Biochemist: Our target is a response regulatory domain-containing protein from Alphaproteobacteria: MGQSKPIGSNTILIVEGEALVRFDMTAFFEERDWRVFEAEDADQAIEVLDQRTDIRVVLIDATVSGRMDGLKLAHYVRERFPPTLLFIVSGQAPVPQEALPQRATFLPKPFDLHRVMRQIEQSPVTP

The starting antibody Fv is: VH: QVQLQQSGPRLVRPSQTLSLTCAISGDSLLKIPSGLSWIRQSPSRGLEWLGRTFPFLPGINDYAVSVKSRITVNPDTSRNQFTLQLNSVTPEDTALYYCARSVNDQNAFAIWGQGTLVTVSS VL: QSALTQPASVSGSPGQSITISCTGTSSDVGYYNSVSWYQQHPDKAPKVLLYDVSKRPSGVSSRFSGSKSGNTASLTISGLQAEDQADYHCSSLASPQTIVFGGGTKLTVL

In silico complex, binder last:
Amino acid sequence: MGQSKPIGSNTILIVEGEALVRFDMTAFFEERDWRVFEAEDADQAIEVLDQRTDIRVVLIDATVSGRMDGLKLAHYVRERFPPTLLFIVSGQAPVPQEALPQRATFLPKPFDLHRVMRQIEQSPVTP
Amino acid sequence: QVQLQQSGPRLVRPSQTLSLTCAISGDSLLKIPSGLSWIRQSPSRGLEWLGRTFPFLPGINDYAVSVKSRITVNPDTSRNQFTLQLNSVTPEDTALYYCARSVNDQNAFAIWGQGTLVTVSS
Amino acid sequence: QSALTQPASVSGSPGQSITISCTGTSSDVGYYNSVSWYQQHPDKAPKVLLYDVSKRPSGVSSRFSGSKSGNTASLTISGLQAEDQADYHCSSLASPQTIVFGGGTKLTVL
């Protein structure tokens, strides 16, 4: 037996600037026994990612404002943490396909977190 | 459009520090979402990835295990450059050194510098 | 020395097709879909031909194609031309934060 399944709990990082939206998403995953890390912006998100090796899913609101926008953060995550499942969500007009990171899932708001969970369960861990 | 221009010495004595610079033109270091890498090439080892930096986050670097104890890669945003420092060199560090930029988060190198042949000898 | 194994040399005649292999392990080529291929002419920097196993960047000829089965990736060059004579290198992720290369293959066009 060469390699085992990835070790660690089901762990998600939610990057969302709006506190109520972030709270709703966090509650959804915590109710399902996921470990949830929260970030309001890219700096907080990167701090979490740098300290952990077990984050399976990263969900990023593309409309996070500031010095680094959500799309730049998504590209950084894609390149530096390639096994992660990457979801990019937005309430704005659809993001052009060429602006999205490779192998990322884009979801317009409002979106159904149950569909997000089903997609996570169907996805292989490897990119 | 985007180009990488390398500079640095061609001869370094054993035990010294090898320092190379890669200047970026046609784009800003602060706007690049991709990692910036150093790769070297020798007849005995072929191509060897050494490490990278991410310009947005100057404290975030990834290094190959073989050189991790001796290497530093840093962005220099004021000069639109990034650098390689390799400490305590030996003749086995003689190689053609390249800087390179990855293709949009695929860990594939689309843009390469011209290469700098560095000889480590007494 | 190199983490990925390539044949040292391959040859073919103009117009033929050839295949260059790149064999790793279940922890790199067999695990990640991140294999890239580079062409390198003498005294030149490498030029990317393929990424993500089989995808071609804009401007790269469709004569170059890639595939992977198990722990082995393959570069196929169809319709060989004299200018295809060069060294060819493969690469893959070996972990989320590390990249490894093959030893390189010298292609001679006879």

How does it sit?

Structural biologist: All the structures and binding effects here are predictions, not experimental findings. Numbering runs sequentially along each chain; antibody residues are marked heavy or light, and the rest are the target's.

Heavy Phe54 lies against Tyr76, Glu79 and Arg80 on a target helix. Heavy Gly35, Ser102 and Asn107 hydrogen-bond to Glu79, while heavy Asp62 pairs with Arg80 and light Asp52 with Arg103. This is our template until a design improves on it.

Biochemist: Does binding get worse or better with heavy p.Ser102Ala, p.Asn104Trp and p.Asp105Val?

Structural biologist: Far worse, by prediction. Alanine and valine cannot keep the side-chain hydrogen bonds to Glu79 and His75. That may matter, but no reliable pose emerges, and the tryptophan could also contribute.

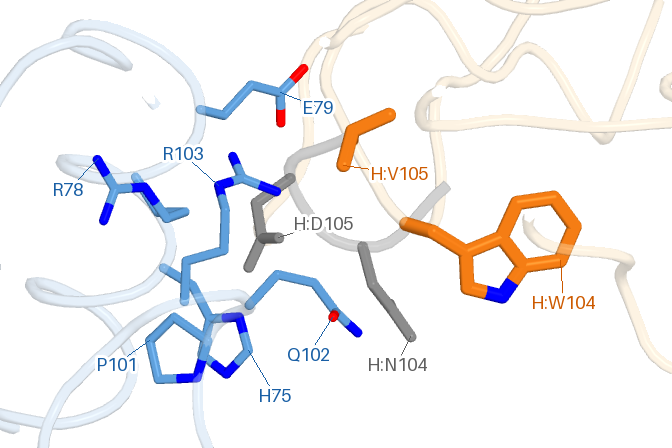
Heavy p.Asp105Val and p.Asn104Trp on the template's pose near His75 and Gln102, with old side chains gray, new ones orange and target residues blue. These views use one predicted model apiece and draw its polar contacts as dashes; the description keeps to bonds found in a majority of the models.

Biochemist: Good or bad for binding: heavy p.Gly35Glu?

Structural biologist: Bad, as modelled. Glycine's backbone bonds to Glu79. The new pose is uncertain, but glutamate would plausibly crowd and repel that acid.

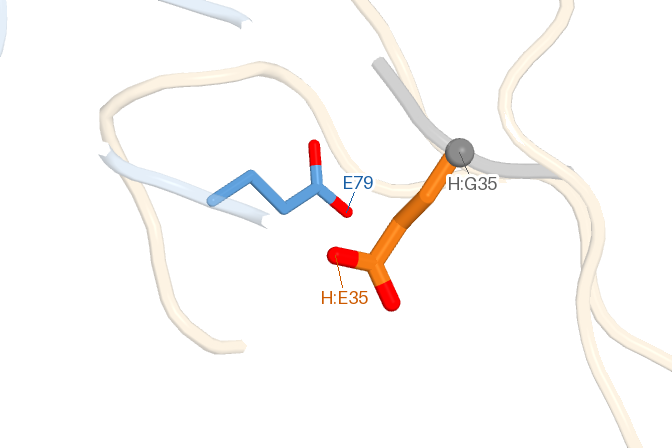
Heavy p.Gly35Glu on the template's pose beside Glu79.

Biochemist: Would heavy p.Phe56Pro outcompete the template?

Structural biologist: Plausibly not; they are predicted to be evenly matched. Proline keeps the Met68 contact but loses Lys72, and the light Asp52 salt bridge goes too. The aromatic ring seems dispensable, though the template stays.

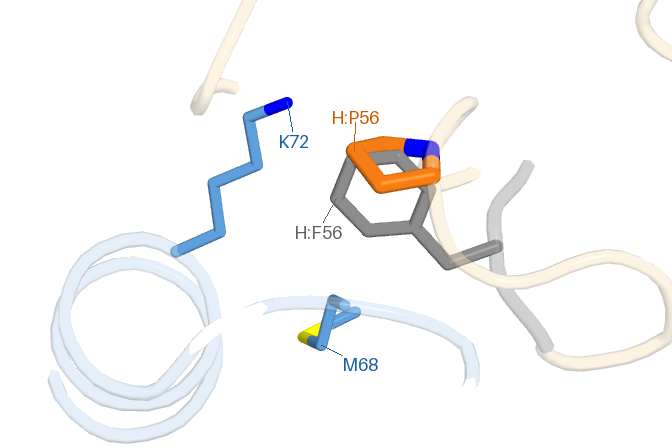
Heavy p.Phe56Pro with Met68 and Lys72.

Biochemist: Do heavy p.Phe54Val and p.Asn61Ser with light p.Tyr31Gln enhance affinity?

Structural biologist: No, computed affinity is greatly diminished, with no dependable pose. Heavy Asn61 and light Tyr31 only graze the target, so I suspect the loss of heavy Phe54's broad packing, although this design doesn't isolate it.

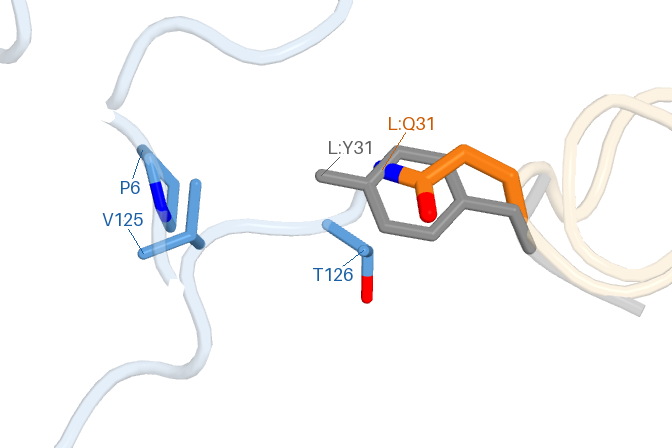
Light p.Tyr31Gln on the template's pose near Val125 and Thr126.

Biochemist: Is binding worse or better with heavy p.Gln106Ser?

Structural biologist: Far better, the predictions say. Glutamine rests against Gln102, whereas serine just brushes Glu79, and heavy Ile60 gains contact with Ile46. Perhaps the smaller residue lets the antibody settle more snugly. This becomes the template.

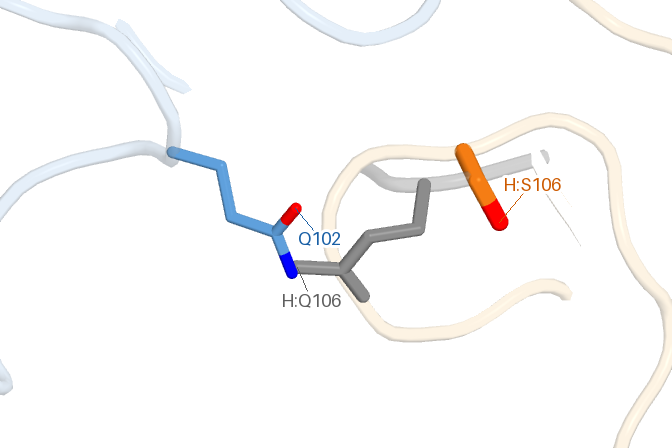
Heavy p.Gln106Ser with Gln102.

Biochemist: Are heavy p.Leu30Phe, p.Phe54Met and p.Asn104Phe good or bad together?

Structural biologist: Very bad for predicted binding, and the antibody cannot be placed with confidence. Flexible methionine replaces the flat ring against Tyr76, while bulky rings replace residues that merely skim Lys72 and Gln102. Any of these could be costly.

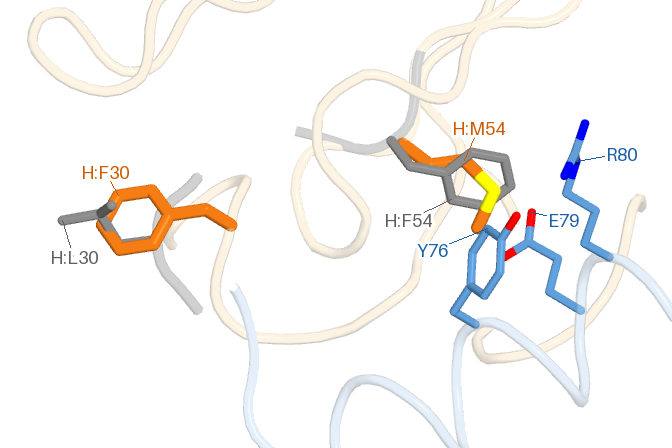
Heavy p.Phe54Met and p.Leu30Phe on the template's pose, with Tyr76, Glu79 and Arg80.

Biochemist: Would heavy p.Asn107Arg beat the template to the target?

Structural biologist: No, it is expected to lose. Asparagine bonds to Glu79's backbone; arginine, probably too long for that geometry, only grazes Arg78, Glu79 and Pro82. Light Gln97 gains a bond to Arg80's backbone, but heavy Ile60 loses Ile46 and heavy Asp105 loses its bond to His75.

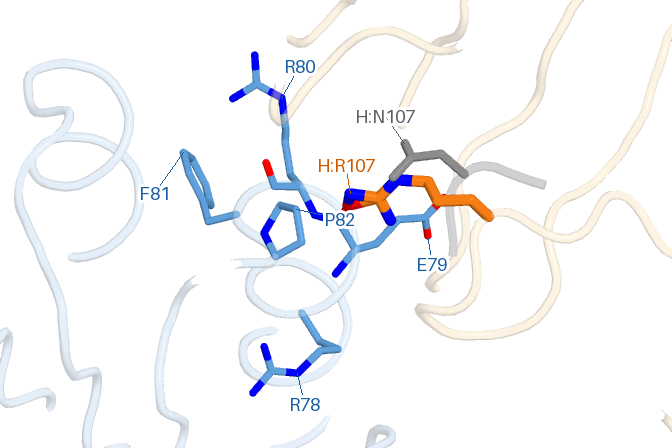
Heavy p.Asn107Arg with Arg78, Glu79 and Pro82.

Biochemist: Does heavy p.Gly35Arg show enhanced affinity?

Structural biologist: No, modelled affinity is diminished. Arginine forms a salt bridge with Glu79 in place of the backbone bond, but the antibody shifts. Despite new contacts elsewhere, heavy Phe54 leaves Tyr76 and Arg80, and heavy Ile60 leaves Ile46. Since both charges fare worse here, space is the likely constraint.

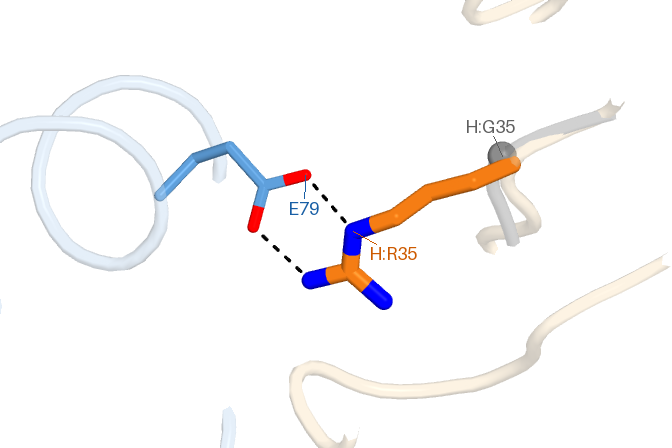
Heavy p.Gly35Arg beside Glu79, with the template laid onto the new pose.

Biochemist: Worse or better with heavy p.Ile60Leu, p.Asp105Val and p.Ser106Asn?

Structural biologist: Binding is predicted to be far worse, with no trustworthy pose. Valine cannot reproduce aspartate's bonds to His75 and the Gln102 backbone. Leucine may also fit Ile46 and Tyr76 differently, and asparagine enlarges the serine near Glu79, so the cause stays unresolved.

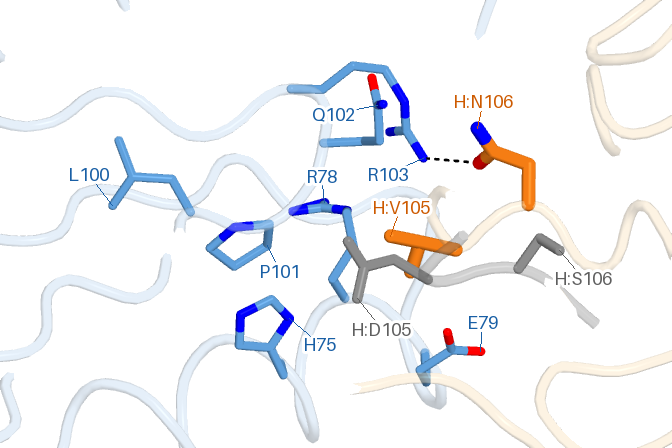
Heavy p.Asp105Val and p.Ser106Asn with His75, Glu79 and Gln102.

Biochemist: Good or bad: heavy p.Leu30Ser and p.Leu57Phe with light p.Lys55His?

Structural biologist: Good for computed binding, and all three enter the template. Heavy Phe57 keeps Ile46 and Tyr76, trading Met68 for Lys72 and Leu73. Light Lys55 bonds to Gln102 but sits near positively charged Arg103, so replacing it may ease repulsion. Neither light His55 nor heavy Ser30 holds a lasting contact, and I can't divide the credit.

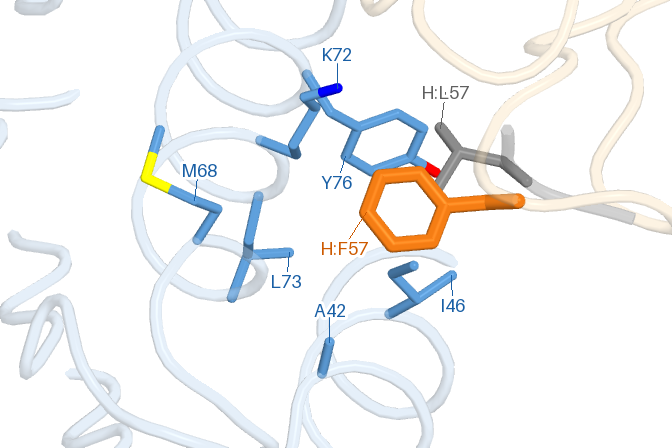
Heavy p.Leu57Phe with Ile46, Lys72, Leu73 and Tyr76.

Biochemist: Would heavy p.Ser106Asn alone outcompete this template?

Structural biologist: No, it is predicted to lose heavily. Serine's faint touch on Glu79 disappears and the pose moves. Heavy Pro33 loses His75, heavy Gly35 loses its Glu79 bond and heavy Phe54 loses Tyr76, which new contacts elsewhere apparently cannot offset. As with glutamine, an amide seems to fit less well than compact serine.

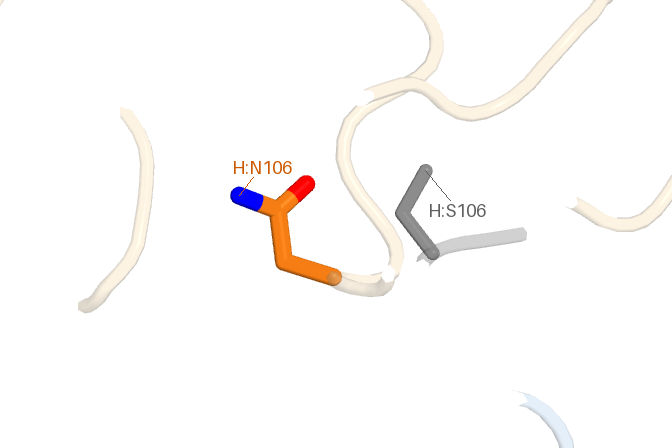
Heavy p.Ser106Asn, with no target residue near enough to draw.

Biochemist: Does heavy p.Phe57Ala enhance affinity?

Structural biologist: Yes, predicted affinity is enhanced, making this the template. Of the ring's contacts, alanine retains only Ile46. However, heavy Ile60 reaches Asp50, and light Gly30 and Asn33 gain hydrogen bonds to Lys5 and Gln3 respectively. Removing bulk may help the light chain meet the target's N-terminus.

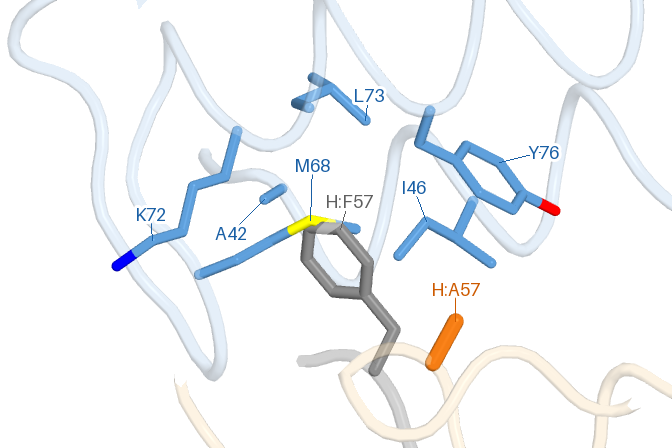
Heavy p.Phe57Ala with Ile46, Lys72, Leu73 and Tyr76.

Biochemist: Do heavy p.Phe54Asp, p.Ile60Val and p.Asn107His make binding worse or better?

Structural biologist: Far worse, as computed, and the pose is unsettled. Aspartate would put a negative charge beside Glu79 where a ring had packed. Valine shortens the side chain touching Ile46, Asp50, Tyr76 and Arg80, and histidine may break the bond to Glu79's backbone. Each is a suspect.

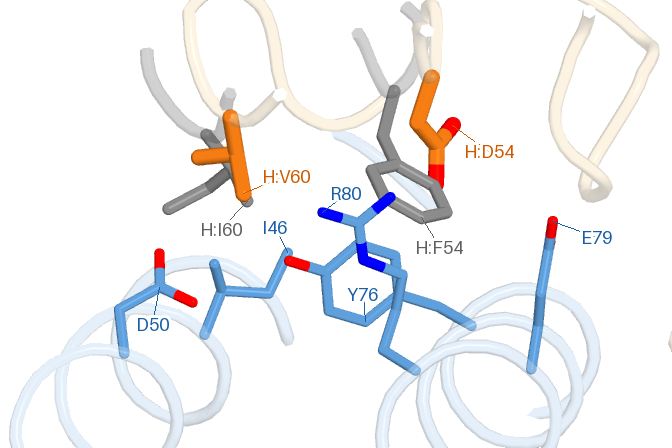
Heavy p.Ile60Val and p.Phe54Asp with Ile46, Tyr76, Glu79 and Arg80.

Biochemist: Is heavy p.Asp105Ser good or bad for binding?

Structural biologist: Neither, by prediction, so the template stays. Serine still bonds to His75 and touches Arg78 and Pro101, though the Gln102 bond and some light-chain contacts with the N-terminus go. Hydrogen bonding may matter more here than charge.

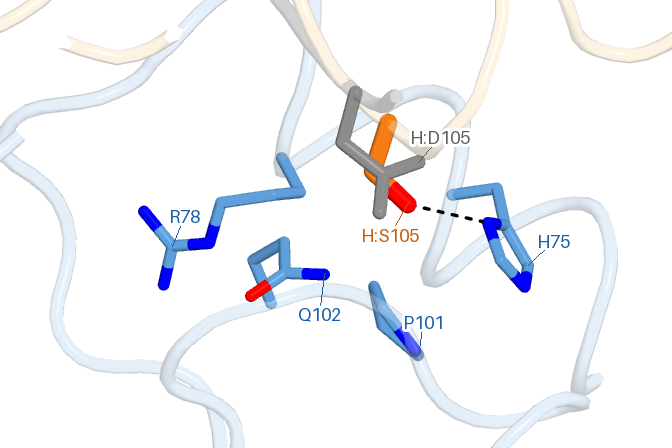
Heavy p.Asp105Ser with His75, Arg78, Pro101 and Gln102.

Biochemist: Would heavy p.Phe56Arg and p.Asn104Trp with light p.Ser95Asn outcompete the template?

Structural biologist: No, that design is expected to lose by a wide margin. Arginine brings charge to a spot packed against Met68 and Tyr76, and tryptophan adds bulk near Gln102, while light Ser95 has no stable contact to lose. Without a credible pose, the explanation remains open.

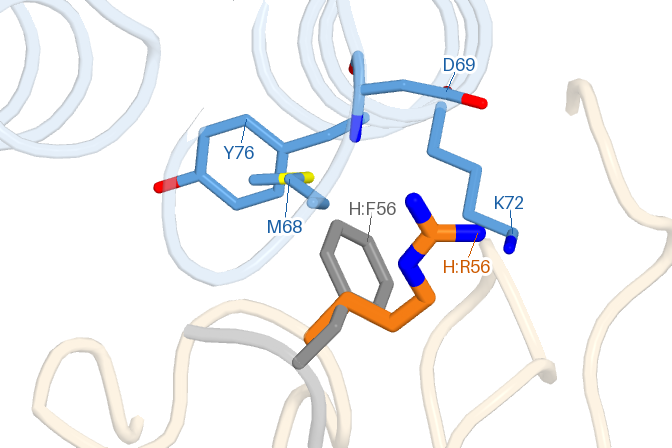
Heavy p.Phe56Arg on the template's pose near Met68, Lys72 and Tyr76.

Biochemist: Which design ranks highest overall?

Structural biologist: The one carrying heavy p.Leu30Ser, p.Leu57Ala and p.Gln106Ser with light p.Lys55His, relative to the start: VH: QVQLQQSGPRLVRPSQTLSLTCAISGDSLSKIPSGLSWIRQSPSRGLEWLGRTFPFAPGINDYAVSVKSRITVNPDTSRNQFTLQLNSVTPEDTALYYCARSVNDSNAFAIWGQGTLVTVSS VL: QSALTQPASVSGSPGQSITISCTGTSSDVGYYNSVSWYQQHPDKAPKVLLYDVSHRPSGVSSRFSGSKSGNTASLTISGLQAEDQADYHCSSLASPQTIVFGGGTKLTVL

Its predicted binding is far better than the starting design's, and its interface is modelled with confidence.

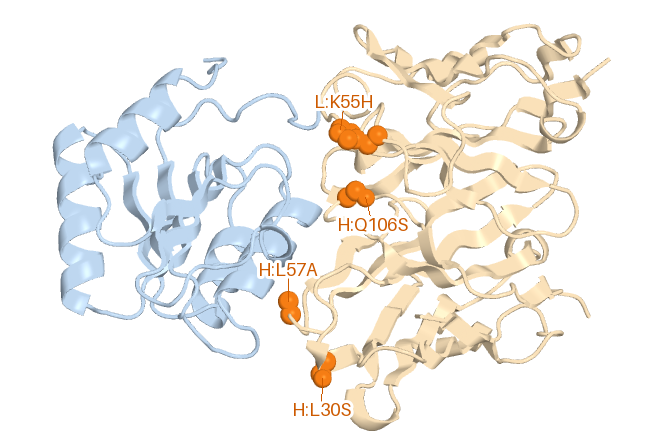
The final complex, with the target pale blue, the antibody pale orange and side chains differing from the start as orange spheres.

Biochemist: So what does this target want?

Structural biologist: The predictions favor a close fit around the helix bearing His75, Tyr76, Glu79 and Arg80. Heavy Phe54 and Ile60 supply hydrophobic packing, although both are only mutated alongside other residues. Heavy Gly35, Ser102 and Asn107 hydrogen-bond to Glu79, and heavy Arg52 and Asp62 form salt bridges with Glu79 and Arg80 respectively. The light chain adds contacts with the N-terminus and Arg103.

They also favor small residues: serine at heavy 106, alanine over phenylalanine at heavy 57, and aspartate or serine at heavy 105 to bond with His75. Avoid long charged side chains at heavy 35 and 107, and amides at heavy 106. Even a new salt bridge can be a poor trade if it displaces the packing on that helix.